# Mutating a minibinder against an ACT domain-containing protein

The target is an ACT domain-containing protein from Phycisphaerae.

Target sequence: MIEWSKVTDFVLRLSHRPGELARLSRQLSHADVEMIGMWGPVIGRASVGFHCIPESPDQFRSFARDAEMPVTESTAFLINDNSQSGSFVSRLDSIASAGINIESIQSLTIGGSLAAMIWVNEADESRLIEILGKS

Starting binder sequence: MKTLEELKKELIEVVAEFKNEDGEPVFGDVYIEDGVLYVEQAAGRPVPSSDWLKVFAFVLEELRKNGDAVLRFFASMEDGELIQVLAVKFLNN

Modelled complex:
């Protein structure tokens, strides 16, 4: 069984200076901004930012504005597959049959479990939701 | 436990079967650089979503069976053209 949710992914640029992530974490805590998850950097050659997935996109957006922190935002699908049987992998044939383009993926496999972030075109979101099923 | 080199060799065979209407491979290079395995779209040859999804299914199943790993699928600028790239790294033990 997979769990999934539609989330807002905020991407920001952190410098390589020590303590930048710790500072961001303290600022978020002080502003009482609840986070679903945070991660970065990732593998590959292309430059990537640090990803922030808030419980409340509006609250994060206000925080970022007040902190004068430039962010870009996008809609993504957060997927957790703890089935040990590859329930998400088995859905990929249905995704292909629906003609859905996956524009980007970031995933972590640990002990046979999968956590993934997936980006698709806005036009494909409803079809992807139908394939993923109820969360 | 499968190594990254073994996965590379298998991926070379897997991606070689995907061809356009002219019989040309749609996937380009498969290589390892700095411990990261890359599978690239061939420049100028769009890869259909269904072909990428078959490659994703193969790789994700191998990762599930063979150990801890990170995977990223993204666009990269190569020689003035945006190409699609899959990157995989096993996490060190």
């Amino acid at each position: 069984m997979i769990e999934w949710s539609k989330v807002t992914d905020f991407v920001l640029r952190l410098s390589h200076r020590p303590g930048e992530l710790a500072r961001l974490s303290r600022q978020l805590s002080h502003a009482d901004v609840e986070m679903i998850g945070m991660w970065g950097p990732v593998i590959g050659r292309a430059s990537v930012g640090f990803h922030c997935i808030p419980e409340s996109p509006d609250q994060f957006r206000s925080f970022a504005r007040d902190a004068e922190m430039p962010v870009t935002e996008s809609t993504a699908f957060l997927i957790n597959d703890n089935s040990q049987s590859g329930s998400f992998v088995s859905r990929l044939d249905s995704i292909a049959s629906a003609g859905i383009n996956i524009e980007s993926i970031q995933s972590l496999t640990i002990g046979g479990s999968l956590a993934a972030m997936i980006w698709v075109n806005e036009a494909d979101e409803s079809r992807l939701i139908e394939i993923l099923g109820k969360s | 436990m499968k190594t990254l080199e073994e996965l590379k060799k298998e991926l070379i065979e897997v991606v070689a079967e995907f061809k356009n209407e002219d019989g040309e491979p749609v996937f380009g290079d498969v290589y390892i650089e700095d411990g990261v395995l890359y599978v690239e779209q061939a420049a100028g040859r769009p890869v259909p979503s269904s072909d990428w999804l078959k490659v994703f299914a193969f790789v994700l199943e191998e990762l599930r069976k063979n150990g801890d790993a990170v995977l990223r699928f993204f666009a990269s600028m190569e020689d003035g053209e945006l190409i699609q790239v899959l990157a995989v790294k096993f996490l060190n033990n």

Every structure here, and every gain, loss or lack of change, is a computed estimate rather than a measurement.

## D68A+L71E

D68A+L71E is expected to hurt badly. In the starting design, which serves as the parent, loop residue Asp68 touches target Ile110 and hydrogen-bonds to the target's Gly111 backbone. Binder Leu71, in strand 3, lies against target Ile105. The mutant cannot be placed reliably on the target. Alanine gives up a polar anchor and glutamate brings charge to a hydrophobic spot, so either could be responsible.

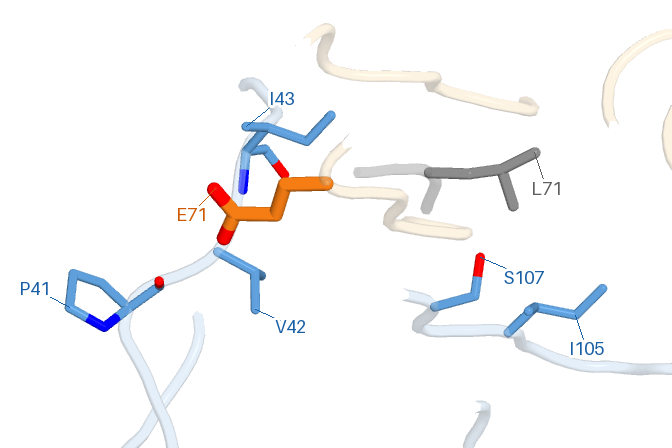
L71E, overlaid on the parent's pose near target Ile43, Ile105 and Ser107, with the old side chain gray, the new one orange and target residues blue. These views use one predicted model apiece and draw its polar contacts as dashes; a bond that most other predictions lack is treated as absent in the text.

## V47A+R72L

The calculation favors V47A+R72L, which becomes the parent. Binder position 47, in a loop, makes no lasting target contact before or after. In strand 3, Arg72 hydrogen-bonds to the target backbone at Ile43 and Ala46. Leucine gives that up and nestles among target Pro41, Ile43, Val48 and Gln106, a largely nonpolar patch that plausibly suits it. Binder Tyr38 and Ser49 also gain hydrogen bonds to the target backbone. Neither mutation is tested alone, so the credit belongs to the pair.

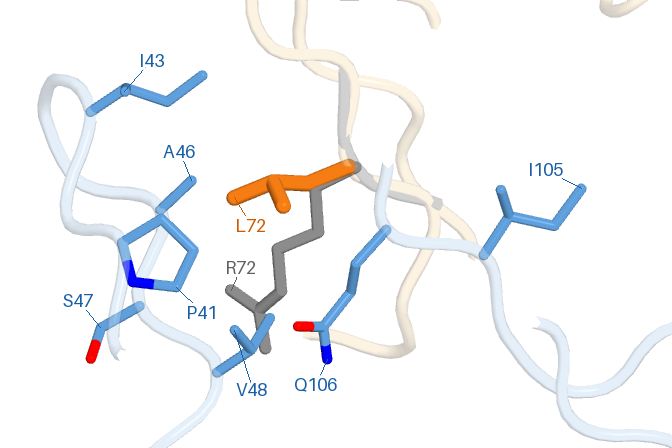
R72L beside target Pro41, Ile43, Val48 and Gln106.

## A57M+L71S

A57M+L71S is disfavored, and the parent stays. In binder helix 2, Ala57 touches only target Leu92, whereas methionine also reaches Val89 and Asp93. Binder Ser71 keeps the backbone pairing with target Ser107 and adds a hydrogen bond to it. These gains do not explain the result, although losing leucine's bulk may leave the binder's strand less well supported.

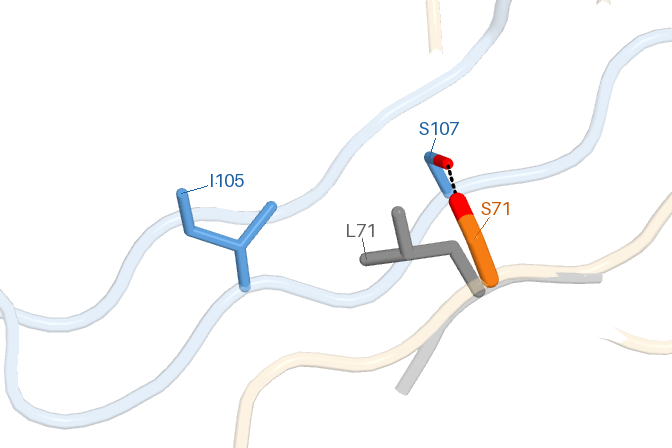
L71S with target Ile105 and Ser107.

## L63F+L72W

L63F+L72W is expected to hurt and is dropped. Binder residue 63, in helix 2, touches target Thr109 as either leucine or phenylalanine. Binder Trp72 retains target Ile43, adds Val42 and hydrogen-bonds to Gln106, but loses Pro41 and Val48. The binder's Glu33 also loses its salt bridge to target Arg45. The large indole may fit this patch less neatly than leucine.

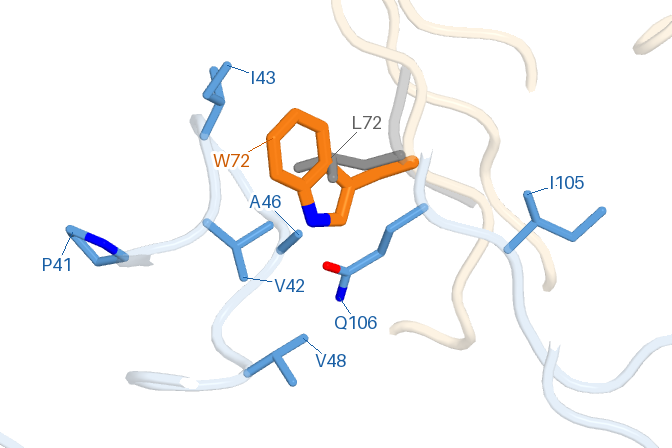
L72W among target Pro41, Val42, Ile43, Val48 and Gln106.

## Y38H+L63F

The calculation also disfavors Y38H+L63F, leaving the parent unchanged. Tyr38, in binder strand 2, rests against target Arg45 and hydrogen-bonds to its backbone. The shorter histidine touches target Gly44 and Arg45 without making that bond. Binder Phe63 loses target Thr109 this time, and the salt bridge from binder Glu78 to target Arg45 disappears. A looser hold on the arginine's loop is one plausible cause.

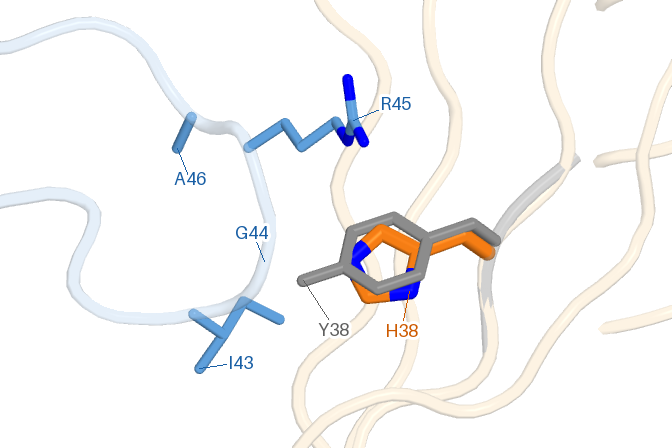
Y38H beside target Gly44 and Arg45.

## A57W+L63S

A57W+L63S is expected to hurt, so it is set aside. Binder Trp57 spreads across target Val89, Leu92 and Asp93, covering more of that helix than alanine does. The small, polar Ser63 no longer holds target Thr109, and neighboring binder Arg64 loses its hydrogen bond to the target's Gln84 backbone. Added coverage in the middle of the binder helix may not make up for losses at its end.

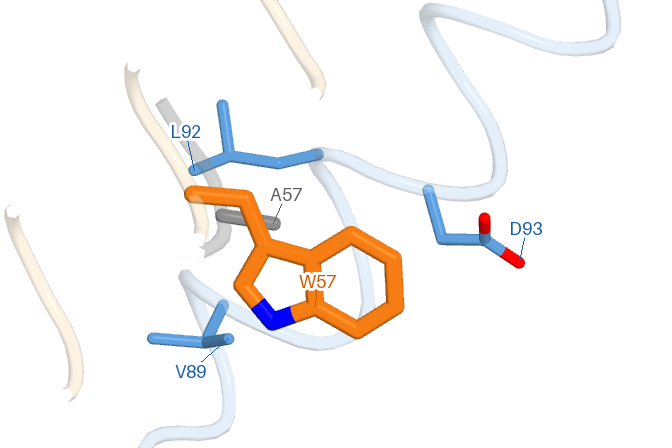
A57W against target Val89, Leu92 and Asp93.

## Y38L+L91F

Y38L+L91F is strongly disfavored and goes no further. Leucine has no hydroxyl to reproduce binder Tyr38's hydrogen bond, and it makes no persistent target contact. Binder Tyr31 and Glu40 also lose their polar links to target Arg45. In a binder loop, Phe91 settles against target Leu108, which Leu91 only grazes. That small gain seems a poor trade for disturbing the network around the arginine.

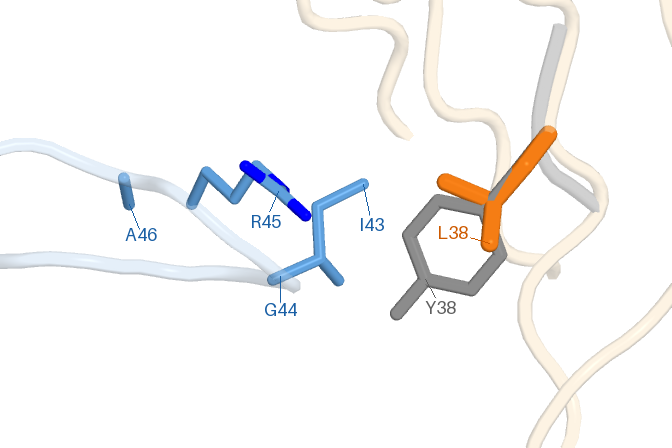
Y38L near target Ile43, Gly44, Arg45 and Ala46.

## V36I+L71S

With V36I+L71S, the change is expected to hurt, and the parent is kept. Binder residue 36, in strand 2, touches target Ile43 as either valine or isoleucine. Binder Ser71 again adds a hydrogen bond to target Ser107. Serine here has now fared worse with different partner mutations, which casts suspicion on it without isolating it. An extra hydrogen bond need not improve a design.

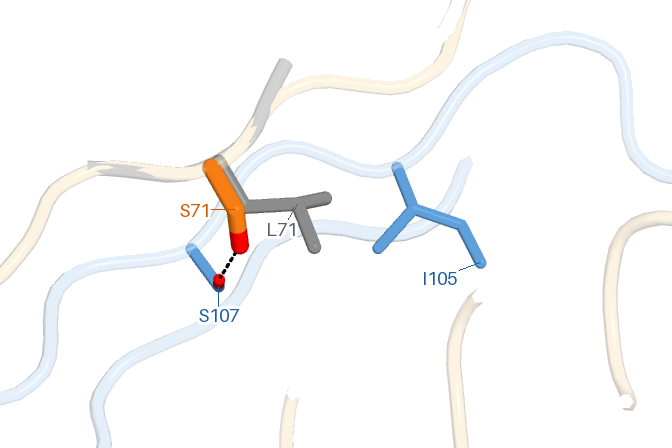
L71S next to target Ile105 and Ser107.

## V36L+F74A

The calculation weighs heavily against V36L+F74A, which is discarded. Binder Leu36 loses valine's contact with target Ile43. In strand 3, Phe74 covers target Ala46 and Val48, while alanine merely brushes Glu103 and Ser104. Binder Glu33 and Glu78 also lose their salt bridges to target Arg45. Together, the mutations may remove too much support from that target loop.

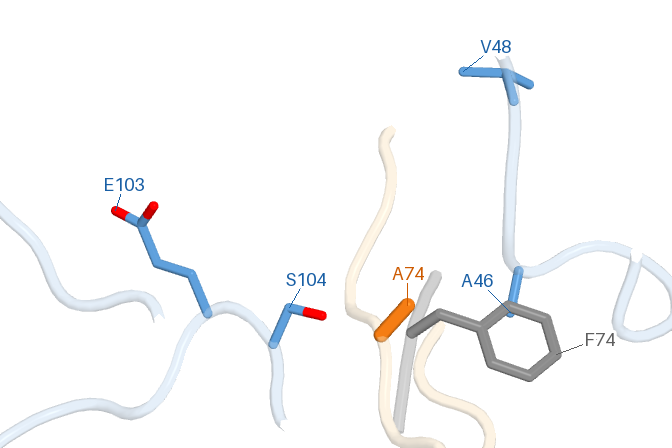
F74A with target Ala46, Val48, Glu103 and Ser104.

## L72R+F73L

L72R+F73L is expected to make little difference, so the parent stands. The restored binder Arg72 hydrogen-bonds to the target's Ile43 backbone and touches Gln106, giving up leucine's contacts with Pro41 and Val48. Next along strand 3, Phe73 spans target Ile102 through Ile105. Leucine keeps only Ile105, including the backbone pairing. A smaller hydrophobic side chain thus appears tolerable at 73, at least alongside Arg72.

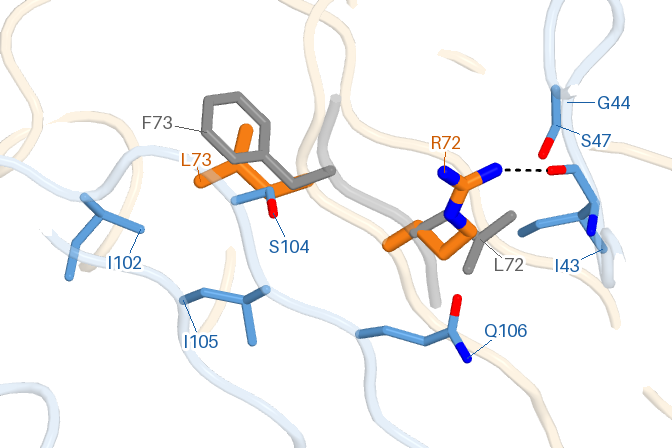
L72R and F73L near target Ile43, Ile102, Ile105 and Gln106.

## F73A+L91G

F73A+L91G is expected to hurt substantially and is not kept. Binder Ala73 makes only glancing contacts, losing both phenylalanine's packing and its backbone hydrogen bonds to target Ser104 and Ile105. Binder Gly91 gives up leucine's faint contact with target Leu108 and Ile110. Comparison with Leu73 suggests that some hydrophobic bulk at 73 helps seat the strand, though glycine's flexibility could also contribute.

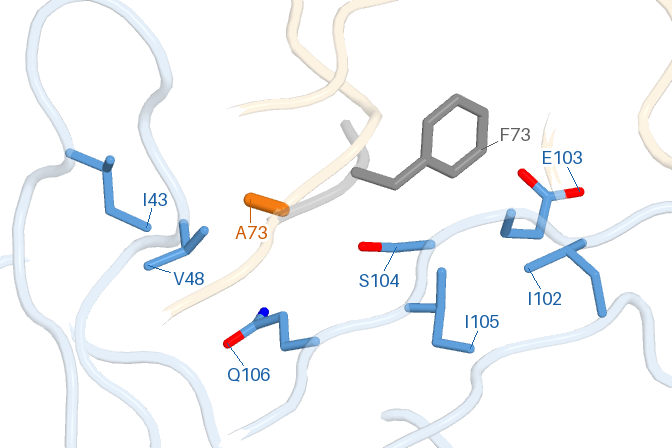
F73A beside target Ile102, Ser104, Ile105 and Gln106.

## S49L+A69H

S49L+A69H is disfavored by the calculation, and the parent remains. Ser49, in binder helix 2, hydrogen-bonds to target Asn101 and the Ile102 backbone. Leucine touches the same residues, but its side chain cannot form those bonds. In strand 3, His69 keeps alanine's backbone pairing with target Thr109 and adds packing and a hydrogen bond there. The lost polar contacts at 49 may outweigh this gain.

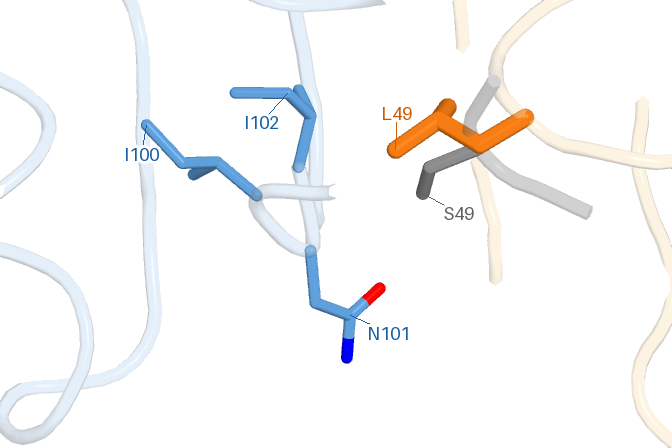
S49L with target Ile100, Asn101 and Ile102.

## S49V+L53M

The calculation strongly disfavors S49V+L53M, so neither mutation is retained. Binder Val49 touches target Asn101 but again lacks serine's hydrogen bonds. One helical turn along, Leu53 fits against target Ile95, Ala96 and Ile102, and methionine swaps Ile95 for Leu92. Binder Phe73 also loses target Ile102. Changing a polar anchor and its hydrophobic neighbor together may unsettle this end of the helix.

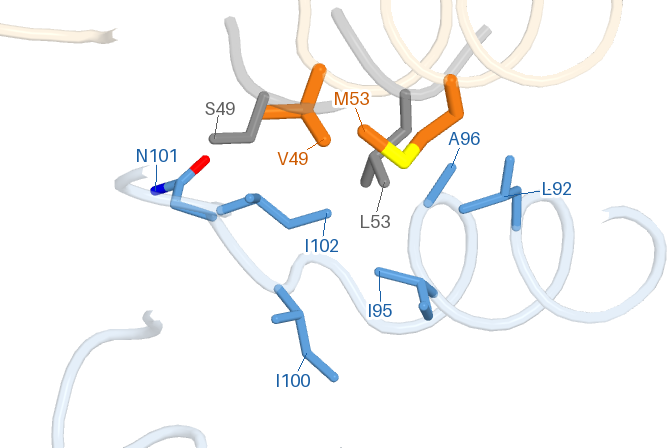
L53M and S49V near target Leu92, Ile95, Ala96, Asn101 and Ile102.

## E33R+F56Q

A large setback is expected from E33R+F56Q, and the parent is kept. Glu33, in binder strand 1, forms a salt bridge with target Arg45, and Phe56 in helix 2 lies against target Ile105. The mutant yields no dependable bound arrangement, so its contacts are unknown. Arginine would face a like charge, and glutamine would put a polar group against a hydrophobic surface. Either could be costly.

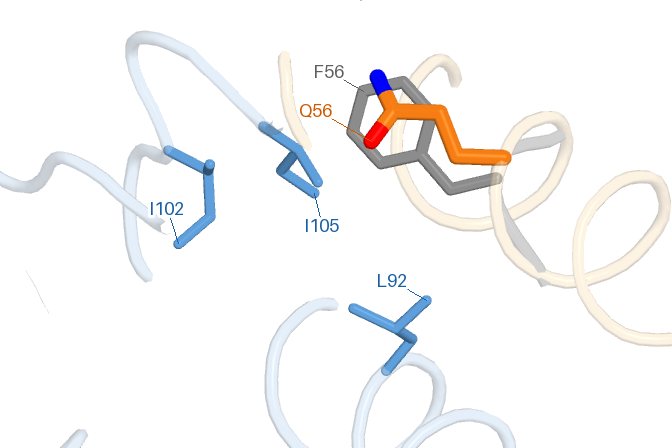
F56Q with target Leu92, Ile102 and Ile105.

## L72Y+F74S

L72Y+F74S is expected to hurt and is left behind. Of leucine's target partners, binder Tyr72 keeps only Gln106, losing Pro41, Ile43 and Val48. Binder Ser74 leaves target Ala46 and Val48 and just skims Glu103 and Ser104. Binder Tyr31, Glu33 and Tyr38 all lose polar links to target Arg45. As with tryptophan, an aromatic ring at 72 may be an awkward fit.

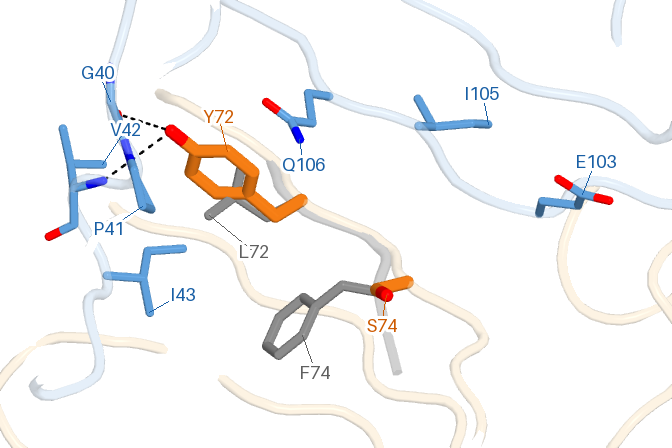
L72Y and F74S near target Pro41, Ile43, Glu103 and Gln106.

## S49D+D68W

S49D+D68W is heavily disfavored, and the parent carries on. No trustworthy placement emerges for this mutant. Binder Ser49 can donate a hydrogen bond near target Asn101 and Ile102, which charged aspartate cannot. Tryptophan replaces binder Asp68's compact link to the target's Gly111 backbone with a bulky ring. Polar anchors at opposite ends of the interface change together, so their effects cannot be separated.

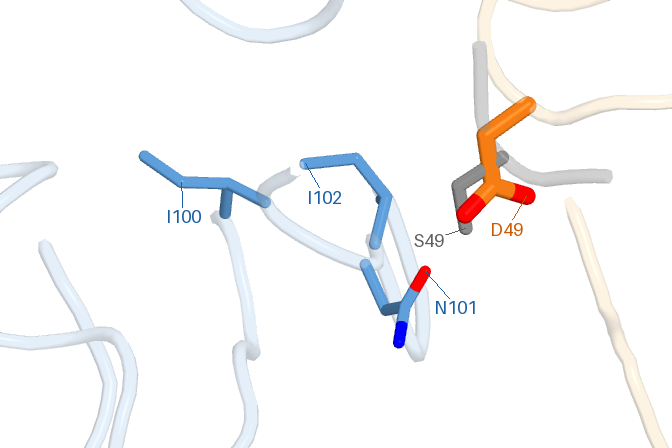
S49D beside target Ile100, Asn101 and Ile102.

## A57M+F74K

A57M+F74K is expected to help and becomes the parent. Binder Met57 again extends from target Leu92 to Val89 and Asp93. Along the same helix, Phe56 gains target Leu92, Leu60 gains Leu114 and Glu61 gains Val89. Binder Lys74 gives up phenylalanine's packing and only lightly touches target Ala46, Val48, Glu103 and Ser104, so its contacts do not explain the benefit.

Fuller packing between the helices is a reasonable guess, but A57M was disfavored alongside L71S, and neither mutation here is isolated. The result does show that a favored design can do without an aromatic ring at 74.

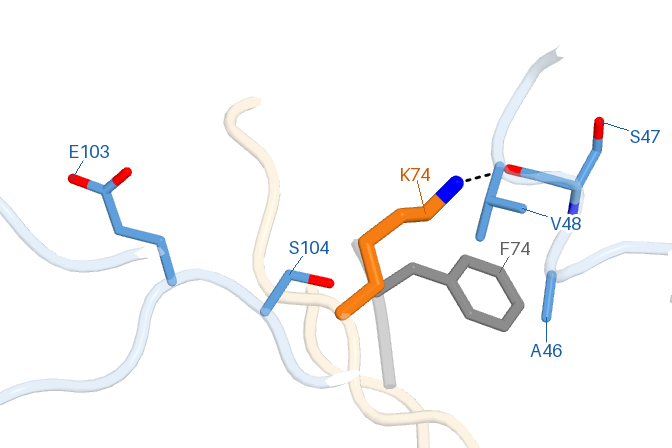
F74K with target Ala46, Val48, Glu103 and Ser104.

## D68S+E81D

Against this new parent, D68S+E81D is disfavored and is not adopted. Binder Ser68 only grazes target Thr109, Ile110 and Gly111, losing aspartate's packing and its hydrogen bond to the Gly111 backbone. Binder residue 81, in strand 4, has no lasting target contact as either acid. The lost loop anchor is the likelier cause, although an indirect effect of E81D remains possible.

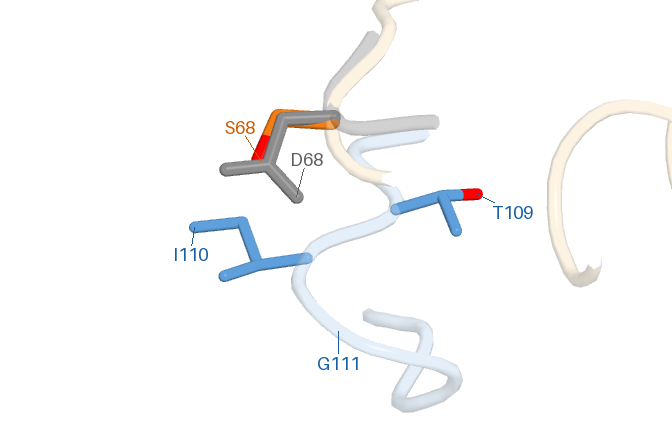
D68S next to target Thr109, Ile110 and Gly111.

## The final design

The best design carries V47A+A57M+R72L+F74K. The calculation favors it over the start and models its interface with confidence.

Final binder sequence: MKTLEELKKELIEVVAEFKNEDGEPVFGDVYIEDGVLYVEQAAGRPAPSSDWLKVFMFVLEELRKNGDAVLLFKASMEDGELIQVLAVKFLNN

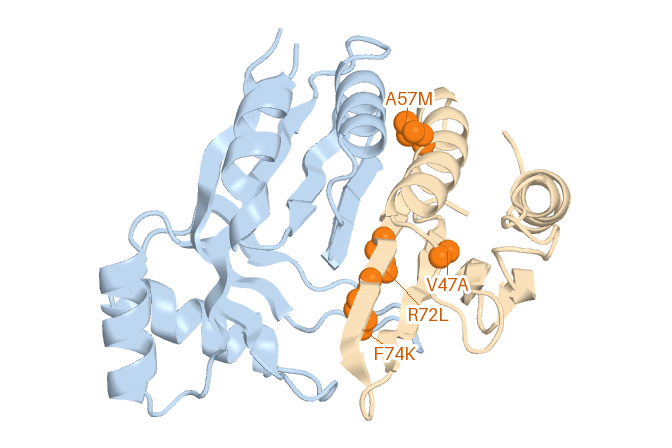
The whole final complex, with the target pale blue, the binder pale orange and side chains that differ from the start as orange spheres.

## What this target wants from a binder

The predictions favor a binder strand paired with the target's strand, using backbone hydrogen bonds from binder positions 69, 71, 73 and 75 to target Thr109, Ser107, Ile105 and Glu103. Because mutations came in pairs, the side-chain preferences are inferences. Leucine is preferred at 71, leucine or possibly arginine at 72, and phenylalanine or leucine at 73. Position 74 accepts lysine.

Beside the strand, the predictions favor a hydrophobic helix face. Binder Leu53, Phe56, Met57 and Leu60 cover target Phe88, Val89, Leu92, Ile95, Ala96, Ile102 and Ile105. Polar anchors flank this face: binder Ser49 at target Asn101 and Ile102, Arg64 at the target's Gln84 backbone, and Asp68 at its Gly111 backbone.

Around target Arg45, the favored arrangement uses binder Glu33 and Glu40 for salt bridges and Tyr31 and Tyr38 for hydrogen bonds. Binder Val36, Val70 and Leu72 supply nonpolar contact with nearby target Ile43.

The calculations argue against replacing binder Ser49, Asp68 or Tyr38, putting positive charge opposite target Arg45, placing polar residues at 56 or 71, enlarging 72 to an aromatic ring, or trimming 73 to alanine. Added contacts alone are a poor guide, since several disfavored mutants gain them while losing existing anchors.